# Mutations in a minibinder against ribosome-binding factor A

The target is ribosome-binding factor A from the Terrabacteria group.

Target sequence: MKPKQAEIAVARTLTAAIAELKDPRVPLIVTVERVQISPDLTQAKVFVSSLGEVAPLLEALQHARGHLQREVARALNLRRTPVLEFLEAGQSPFA

Starting binder sequence: SIEELIKTLIKIIIYLENKIEYIKENGDENDEDTKLLIDFLRFQMKQFEKLLKKLKKELKKRLQ

Predicted complex (target, then binder):
């Protein structure tokens, strides 16, 4: 699997999985802006944005990290679960 | 307010549509990476359109 293919697949998977989270710190409108994945698919940086404060969102994503990592591994049929790092996107379509 | 969320979603959907058009006009549509990016942007638009429909339905209920 090429790195760009993996990045898009992770972004699609997380977009759907984040929308299903029940944590109230997750705002209604959240965007996965991009994903940067290591060549061996073991690490991924996930850049997110939202209308609300990003710090509570990042805390919620970190709390759900294990679940989200398992969703990514399942969706991409990976032998090992990639480690996800959630970061604030530098640009937001909301501004 | 639900009305502000609806307004914001419409802006986001338009922004995504314009981004897709820009990529189609300035990129190589036959490139596999370009196709993947466009498909992802369309997927995002679909997710926001679903949310928009839910919010419009909720707003209609509140006005009854």
């Amino acid at each position: 699997m090429k790195p760009k293919q993996a990045e898009i697949a992770v972004a699609r998977t997380l977009t759907a999985a984040i929308a299903e989270l029940k944590d109230p710190r997750v705002p209604l409108i959240v965007t996965v802006e991009r994903v940067q994945i290591s060549p061996d698919l073991t690490q991924a940086k996930v850049f997110v944005s939202s209308l609300g404060e990003v710090a509570p969102l990042l805390e919620a994503l970190q709390h759900a990290r294990g679940h989200l990592q398992r969703e990514v591994a399942r969706a991409l049929n990976l032998r090992r679960t990639p480690v996800l790092e959630f970061l604030e996107a530098g640009q937001s379509p909301f501004a | 307010s639900i009305e502000e969320l609806i307004k914001t979603l419409i802006k986001i959907i338009i922004y995504l549509e314009n981004k897709i058009e820009y990529i189609k006009e300035n990129g190589d549509e036959n490139d596999e990476d370009t196709k993947l990016l466009i498909d992802f942007l369309r997927f995002q638009m679909k997710q926001f359109e679903k949310l928009l429909k839910k919010l419009k339905k909720e707003l209609k209920k509140r006005l009854q």

All structures and outcomes here are computed, and none has been checked by experiment.

## F40->W/F43->Y

In the binder's second helix, F40 lies against target I8, A11 and R12, and F43 against target R12 and T15. The predicted effect of F40->W/F43->Y on binding is strongly unfavorable. No reliable complex emerges. Both replacements remain aromatic but add bulk and a polar group, which the target's helix may not accommodate.

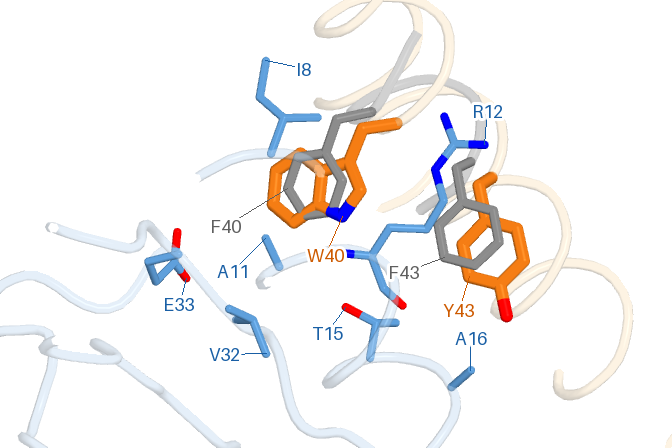
F40->W/F43->Y near target I8, A11, R12 and T15, with old side chains gray, new ones orange and target residues blue. Here and below, any dashes link polar atoms that lie close in one sampled model; some don't hold up in repeat predictions, and the text doesn't count them.

## L9->Y/F43->E

Binder L9, in the first helix, contacts target I29, while F43 covers target R12 and T15. The mutant's predicted affinity is far lower than that of the running best, and its placement is uncertain. Glutamate could in principle pair with arginine, but it offers little of the nonpolar surface of a ring. The larger tyrosine may also fit poorly beside I29.

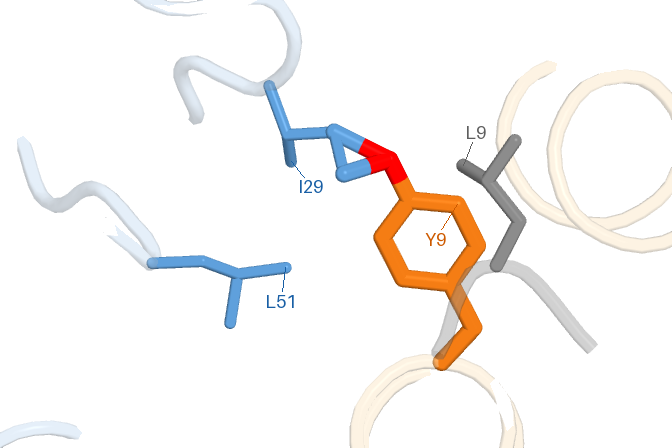
L9->Y beside target I29 and L51.

## F43->I/L55->I

Binder F43 meets target R12 and T15, and L55, further along the same helix, meets target L28. After F43->I/L55->I, the binder is expected to show a large loss in affinity. It adopts no dependable binding position. Both sites stay hydrophobic, so shape may matter: isoleucine branches close to the backbone and suits a helix less well than leucine.

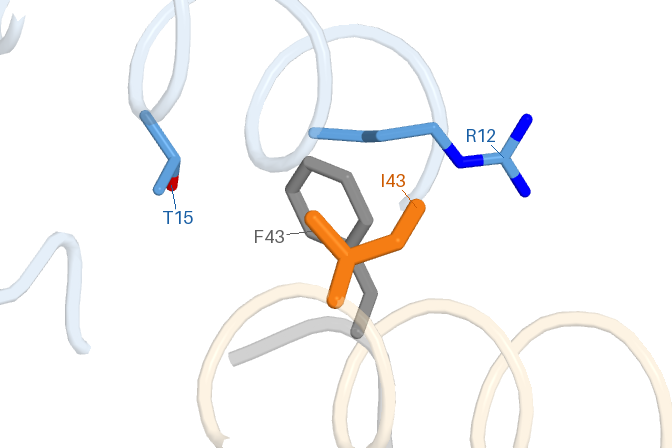
F43->I beside target R12 and T15.

## F43->A/F48->I

These mutations remove the binder rings that rest on target R12 and T15 (F43) and I29 (F48). For binding, the pair is computed to be very unfavorable. The complex cannot be modelled with confidence, plausibly because smaller side chains leave both the target's helix and its loop poorly covered.

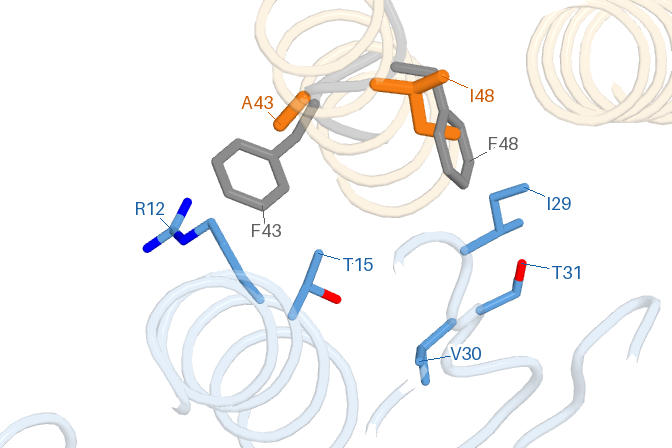
F43->A/F48->I with target R12, T15, I29, V30 and T31.

## Y15->R/L37->V

Binder Y15, in the first helix, lies against target P93, and L37, in the second, grazes target I8. Affinity is predicted to be higher than that of the running best, and both mutations are carried forward. R15 only brushes target F94, while V37 lightly contacts target K4 and I8. These faint contacts do not explain the gain, and neither mutation can be credited alone.

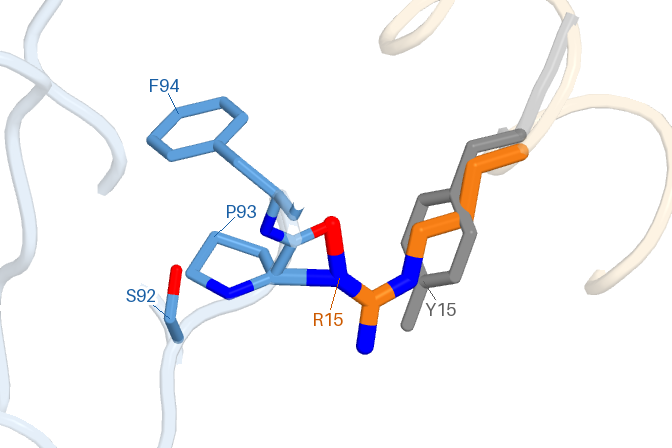
Y15->R near target S92, P93 and F94.

## D39->E/F40->G

Binder D39 lightly contacts target R12, next to F40 on target I8, A11 and R12. With D39->E/F40->G, modelled affinity falls far below the running best. No credible bound arrangement is found. Glycine is the likelier cause, since it removes the whole side chain and destabilizes helices, whereas glutamate preserves the charge.

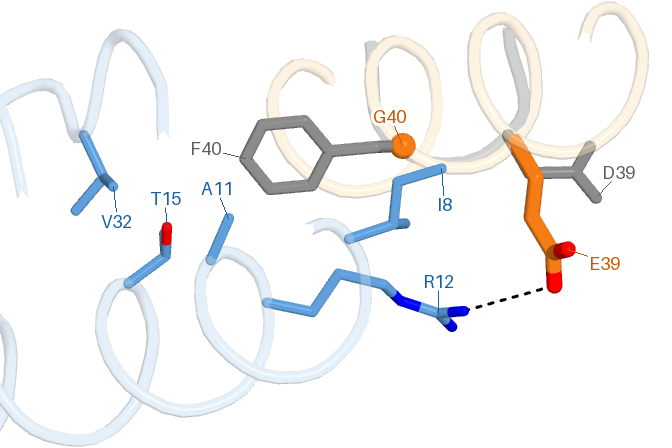
D39->E/F40->G near target I8, A11, R12, T15 and V32.

## I12->W/F40->Q

In the running best, binder I12 contacts target I29, and F40 spans target I8, A11 and R12. The prediction for binding is strongly unfavorable. W12 reaches target I29 and S50, while Q40 keeps the ring's partners and hydrogen-bonds to target T15. Binder R15 and K19 gain salt bridges to target E33, but binder Q44 loses its hydrogen bond to the backbone of target V32. The added polar contacts apparently cannot replace that bond and the ring's hydrophobic surface.

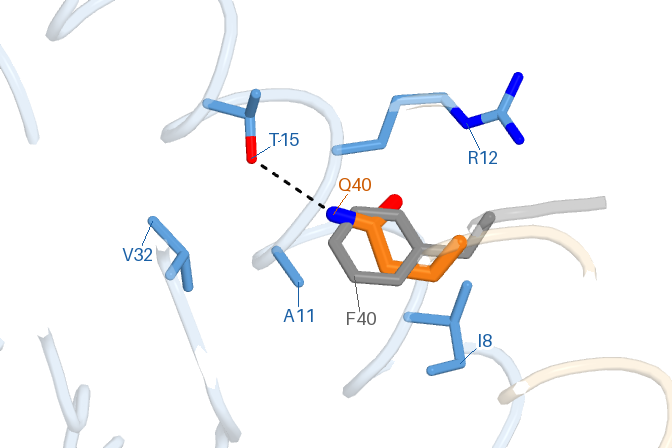
F40->Q with target I8, A11, R12, T15 and V32.

## D39->S/Q47->H

Binder D39 and Q47, both in the second helix, only skim target R12 and T15, respectively. The mutant's computed affinity exceeds that of the running best, so both mutations are retained. H47 now sits firmly against target T15, and S39 grazes target I8 and R12. Binder T8 also gains contact with target I29, and F48 with target T31. The flat histidine ring may cover T15 better than a flexible amide, although serine could contribute.

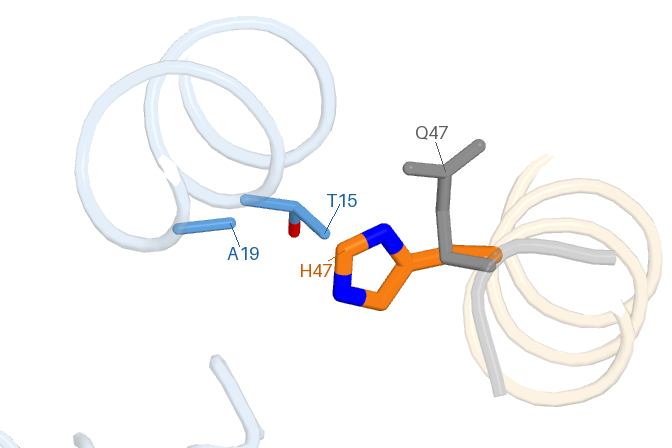
Q47->H beside target T15 and A19.

## I12->V/R62->A

Binder I12 now only grazes target I29, and R62, near the binder's C-terminus, has no lasting target contact. After I12->V/R62->A, affinity is expected roughly to match the running best, which is kept. V12 meets target F94, binder R15 meets target P93, and A62 remains clear. Contacts with this end of the target seem to add little.

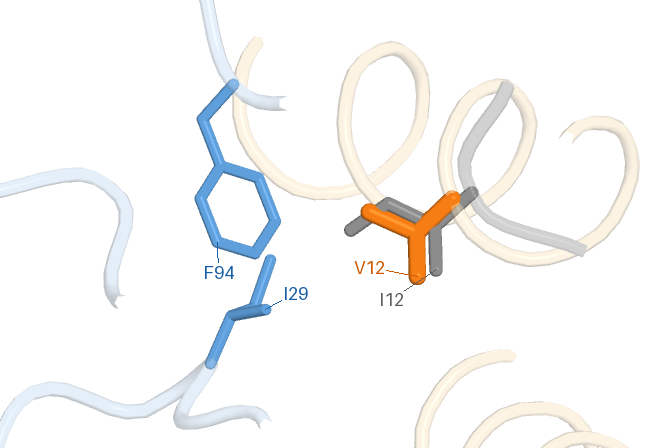
I12->V near target I29 and F94.

## E4->M/N30->G

Neither binder E4, in the first helix, nor N30, in the connecting loop, engages the target. The pair has essentially no predicted effect on binding and is not retained. M4 and G30 also stay off the interface, which probably explains the tolerance.

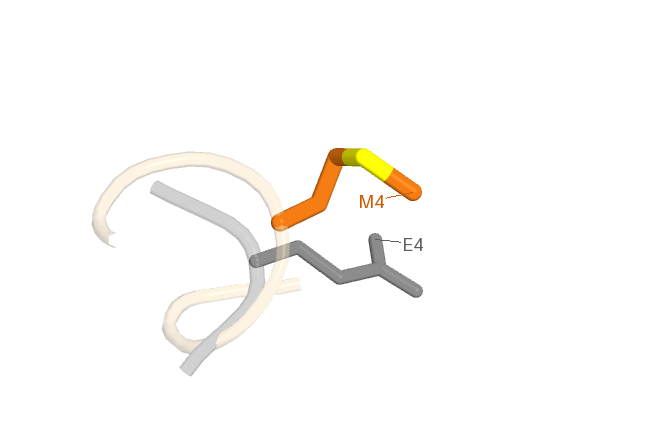
E4->M, with no target residue near enough to draw.

## F40->M/F48->M

Binder F40 covers target I8, A11 and R12, and F48 rests on target T31. The mutant's modelled affinity is far lower than that of the running best. M40 holds only I8, M48 shifts to target I29, and binder T8 loses I29. Binder I12 gains target F94, and R15 hydrogen-bonds to the backbone of target P93, without compensating. Flexible methionines probably reproduce the broad, rigid rings poorly.

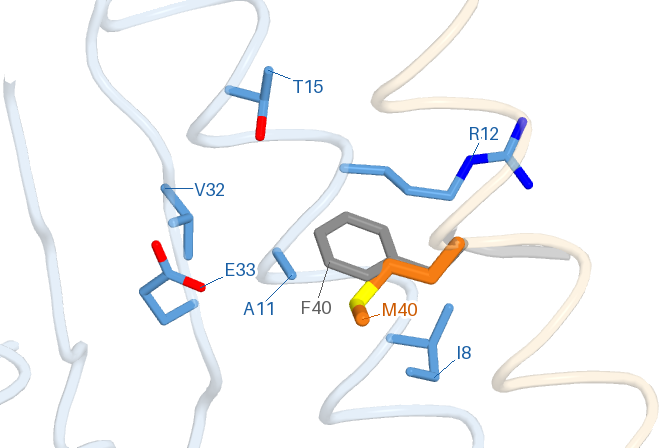
F40->M near target I8, A11, R12, T15 and V32.

## E17->Q/E21->I

Binder E17 and E21 lie in the first helix, without steady target contacts. After E17->Q/E21->I, predicted affinity is about level with the running best, which stands. Neither replacement reaches the target, and these two negative charges appear dispensable.

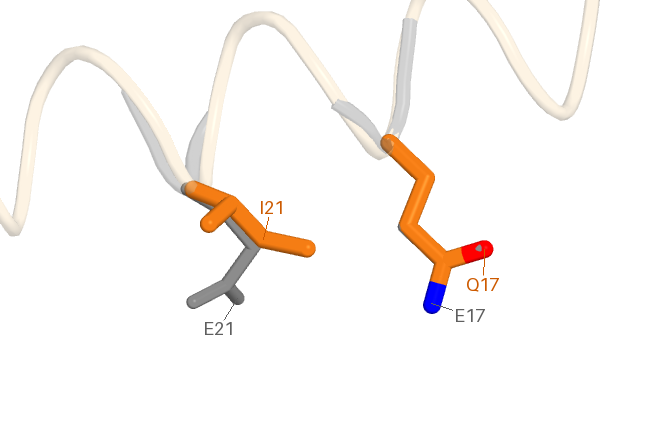
E17->Q/E21->I, with no target residue within drawing range.

## S39->D/F48->E

Binder S39 brushes target I8 and R12, while F48 lies on target T31. The computed effect on binding is unfavorable. The restored D39 grazes only R12, and E48 makes faint contact with target V30 and T31, although binder I12 gains target F94. A carboxylate probably suits this uncharged patch poorly, but reversing the earlier serine mutation may also cost something.

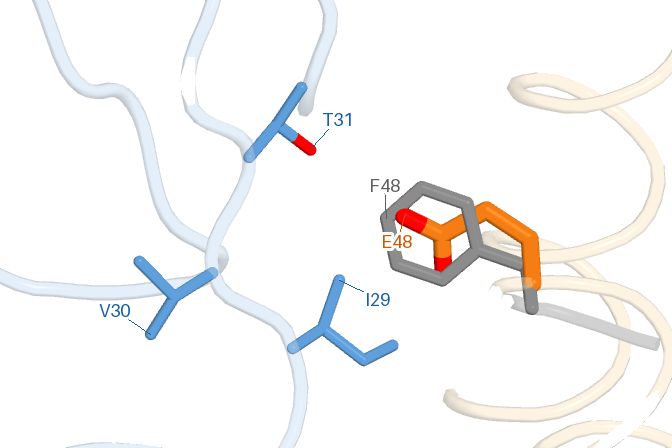
F48->E beside target I29, V30 and T31.

## F40->M/Q44->N

Binder F40 contacts target I8, A11 and R12, and one helical turn away Q44 hydrogen-bonds to the backbone of target V32. Expected affinity is much lower than that of the running best. M40 loses R12, N44 merely skims target T31 and V32, and binder T8 loses target I29. Asparagine keeps the amide but is one carbon shorter, apparently too short for the backbone bond.

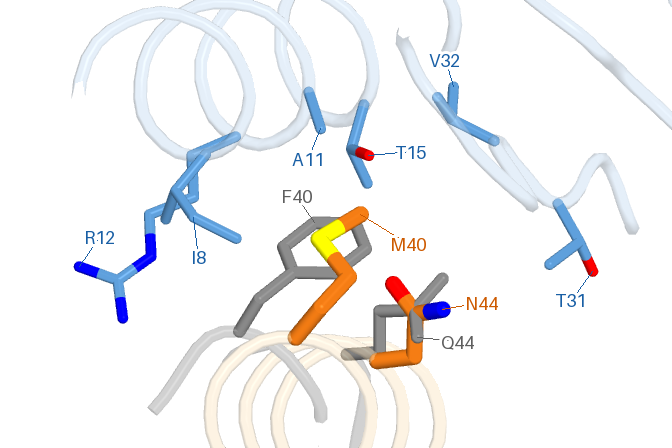
F40->M/Q44->N with target I8, A11, R12, T15, T31 and V32.

## F40->V/F48->E

The binder rings replaced here cover target I8, A11 and R12 (F40) and T31 (F48). After F40->V/F48->E, a large loss in affinity is predicted, and no trustworthy complex forms. E48 did less harm when paired with D39, which suggests that the short, branched valine is a poor substitute at position 40.

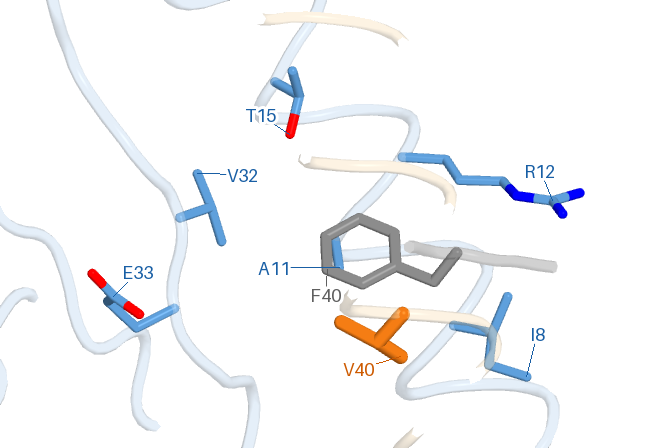
F40->V near target I8, A11, R12, T15 and V32.

## L36->F/F48->H

Binder L36, early in the second helix, contacts target K4 and Q5, and F48 contacts target T31. The pair is modelled as unfavorable for binding. F36 keeps both partners, whereas H48 only brushes target I29, V30 and T31. The smaller, more polar ring at 48 is therefore the likelier cause.

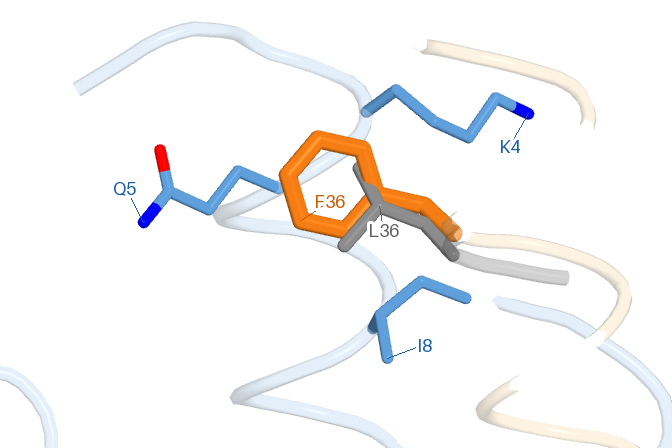
L36->F beside target K4, Q5 and I8.

## F40->L/F43->H

Binder F40 and F43 together cover target I8, A11, R12 and T15. The mutant's predicted affinity is lower than that of the running best. L40 preserves the partners of F40, but H43 keeps R12 and loses T15. The drop is milder than in other mutants at these positions, perhaps because leucine retains hydrophobic bulk and histidine a flat ring.

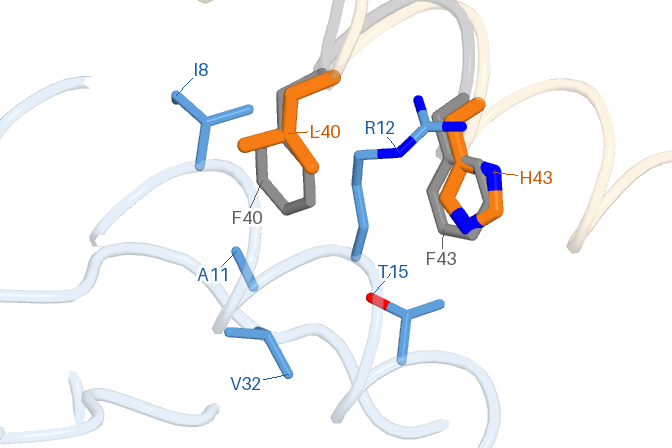
F40->L/F43->H with target I8, A11, R12, T15 and V32.

## H47->N/F48->L

Neighboring binder residues H47 and F48 rest on target T15 and T31, respectively. After H47->N/F48->L, computed affinity drops far below the running best. N47 only grazes T15, L48 makes no lasting contact, and binder T8 loses target I29. The smaller side chains seem unable to reach across to both the target's helix and its strand.

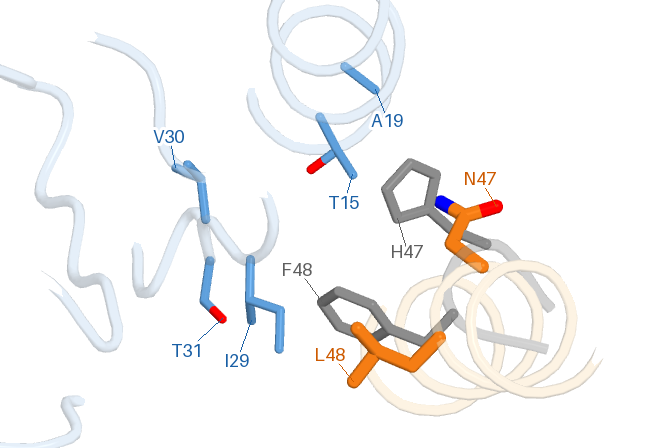
H47->N/F48->L near target T15, A19, I29, V30 and T31.

## I12->V/I14->T

In the binder's first helix, I12 skims target I29 and I14 makes no steady target contact. The mutations have almost no predicted effect on binding and are not kept. V12 again meets target F94, T14 stays clear, and binder F48 loses target T31. That particular contact may therefore matter less than having phenylalanine in the area.

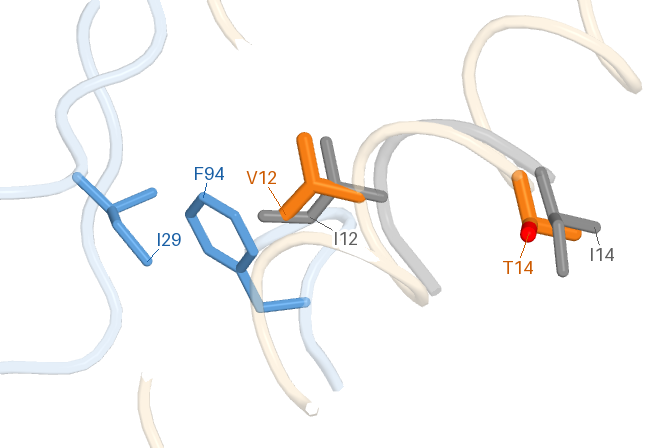
I12->V with target I29 and F94.

## What the target asks of a binder

The best design overall carries Y15->R/L37->V/D39->S/Q47->H. Its interface is confidently modelled, and it is predicted to bind far better than the starting design.

Final binder sequence: SIEELIKTLIKIIIRLENKIEYIKENGDENDEDTKLVISFLRFQMKHFEKLLKKLKKELKKRLQ

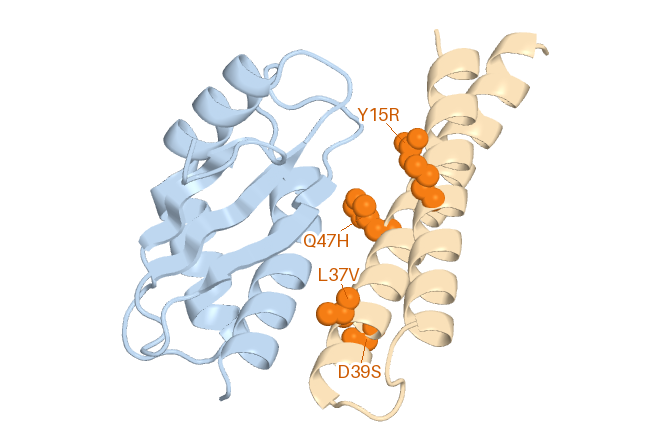
The final complex, with the target pale blue, the binder pale orange and side chains that differ from the start as orange spheres.

The predictions favor an interface carried mainly by the binder's second helix. They favor phenylalanine at 40 and 43, covering target I8, A11, R12 and T15, and at 48, beside target I29 to T31. Every mutant replacing one of these rings fares worse, although each also carries a second mutation. Position 44 appears to need glutamine's reach to the backbone of target V32, and histidine at 47 suits target T15.

Around this core, binder D33 and L36 meet the target's K4 and Q5 region, binder L51 and L55 cover target L28, and binder T8 and L9 lie against target I29. The predictions also favor keeping binder R15, V37 and S39, whose separate contributions are unresolved, and they tolerate the substitutions tried at binder positions 4, 12, 14, 17, 21, 30 and 62. They disfavor shrinking, enlarging or charging the central phenylalanines, shortening residues 44 or 47, and trading the central packing for peripheral polar contacts.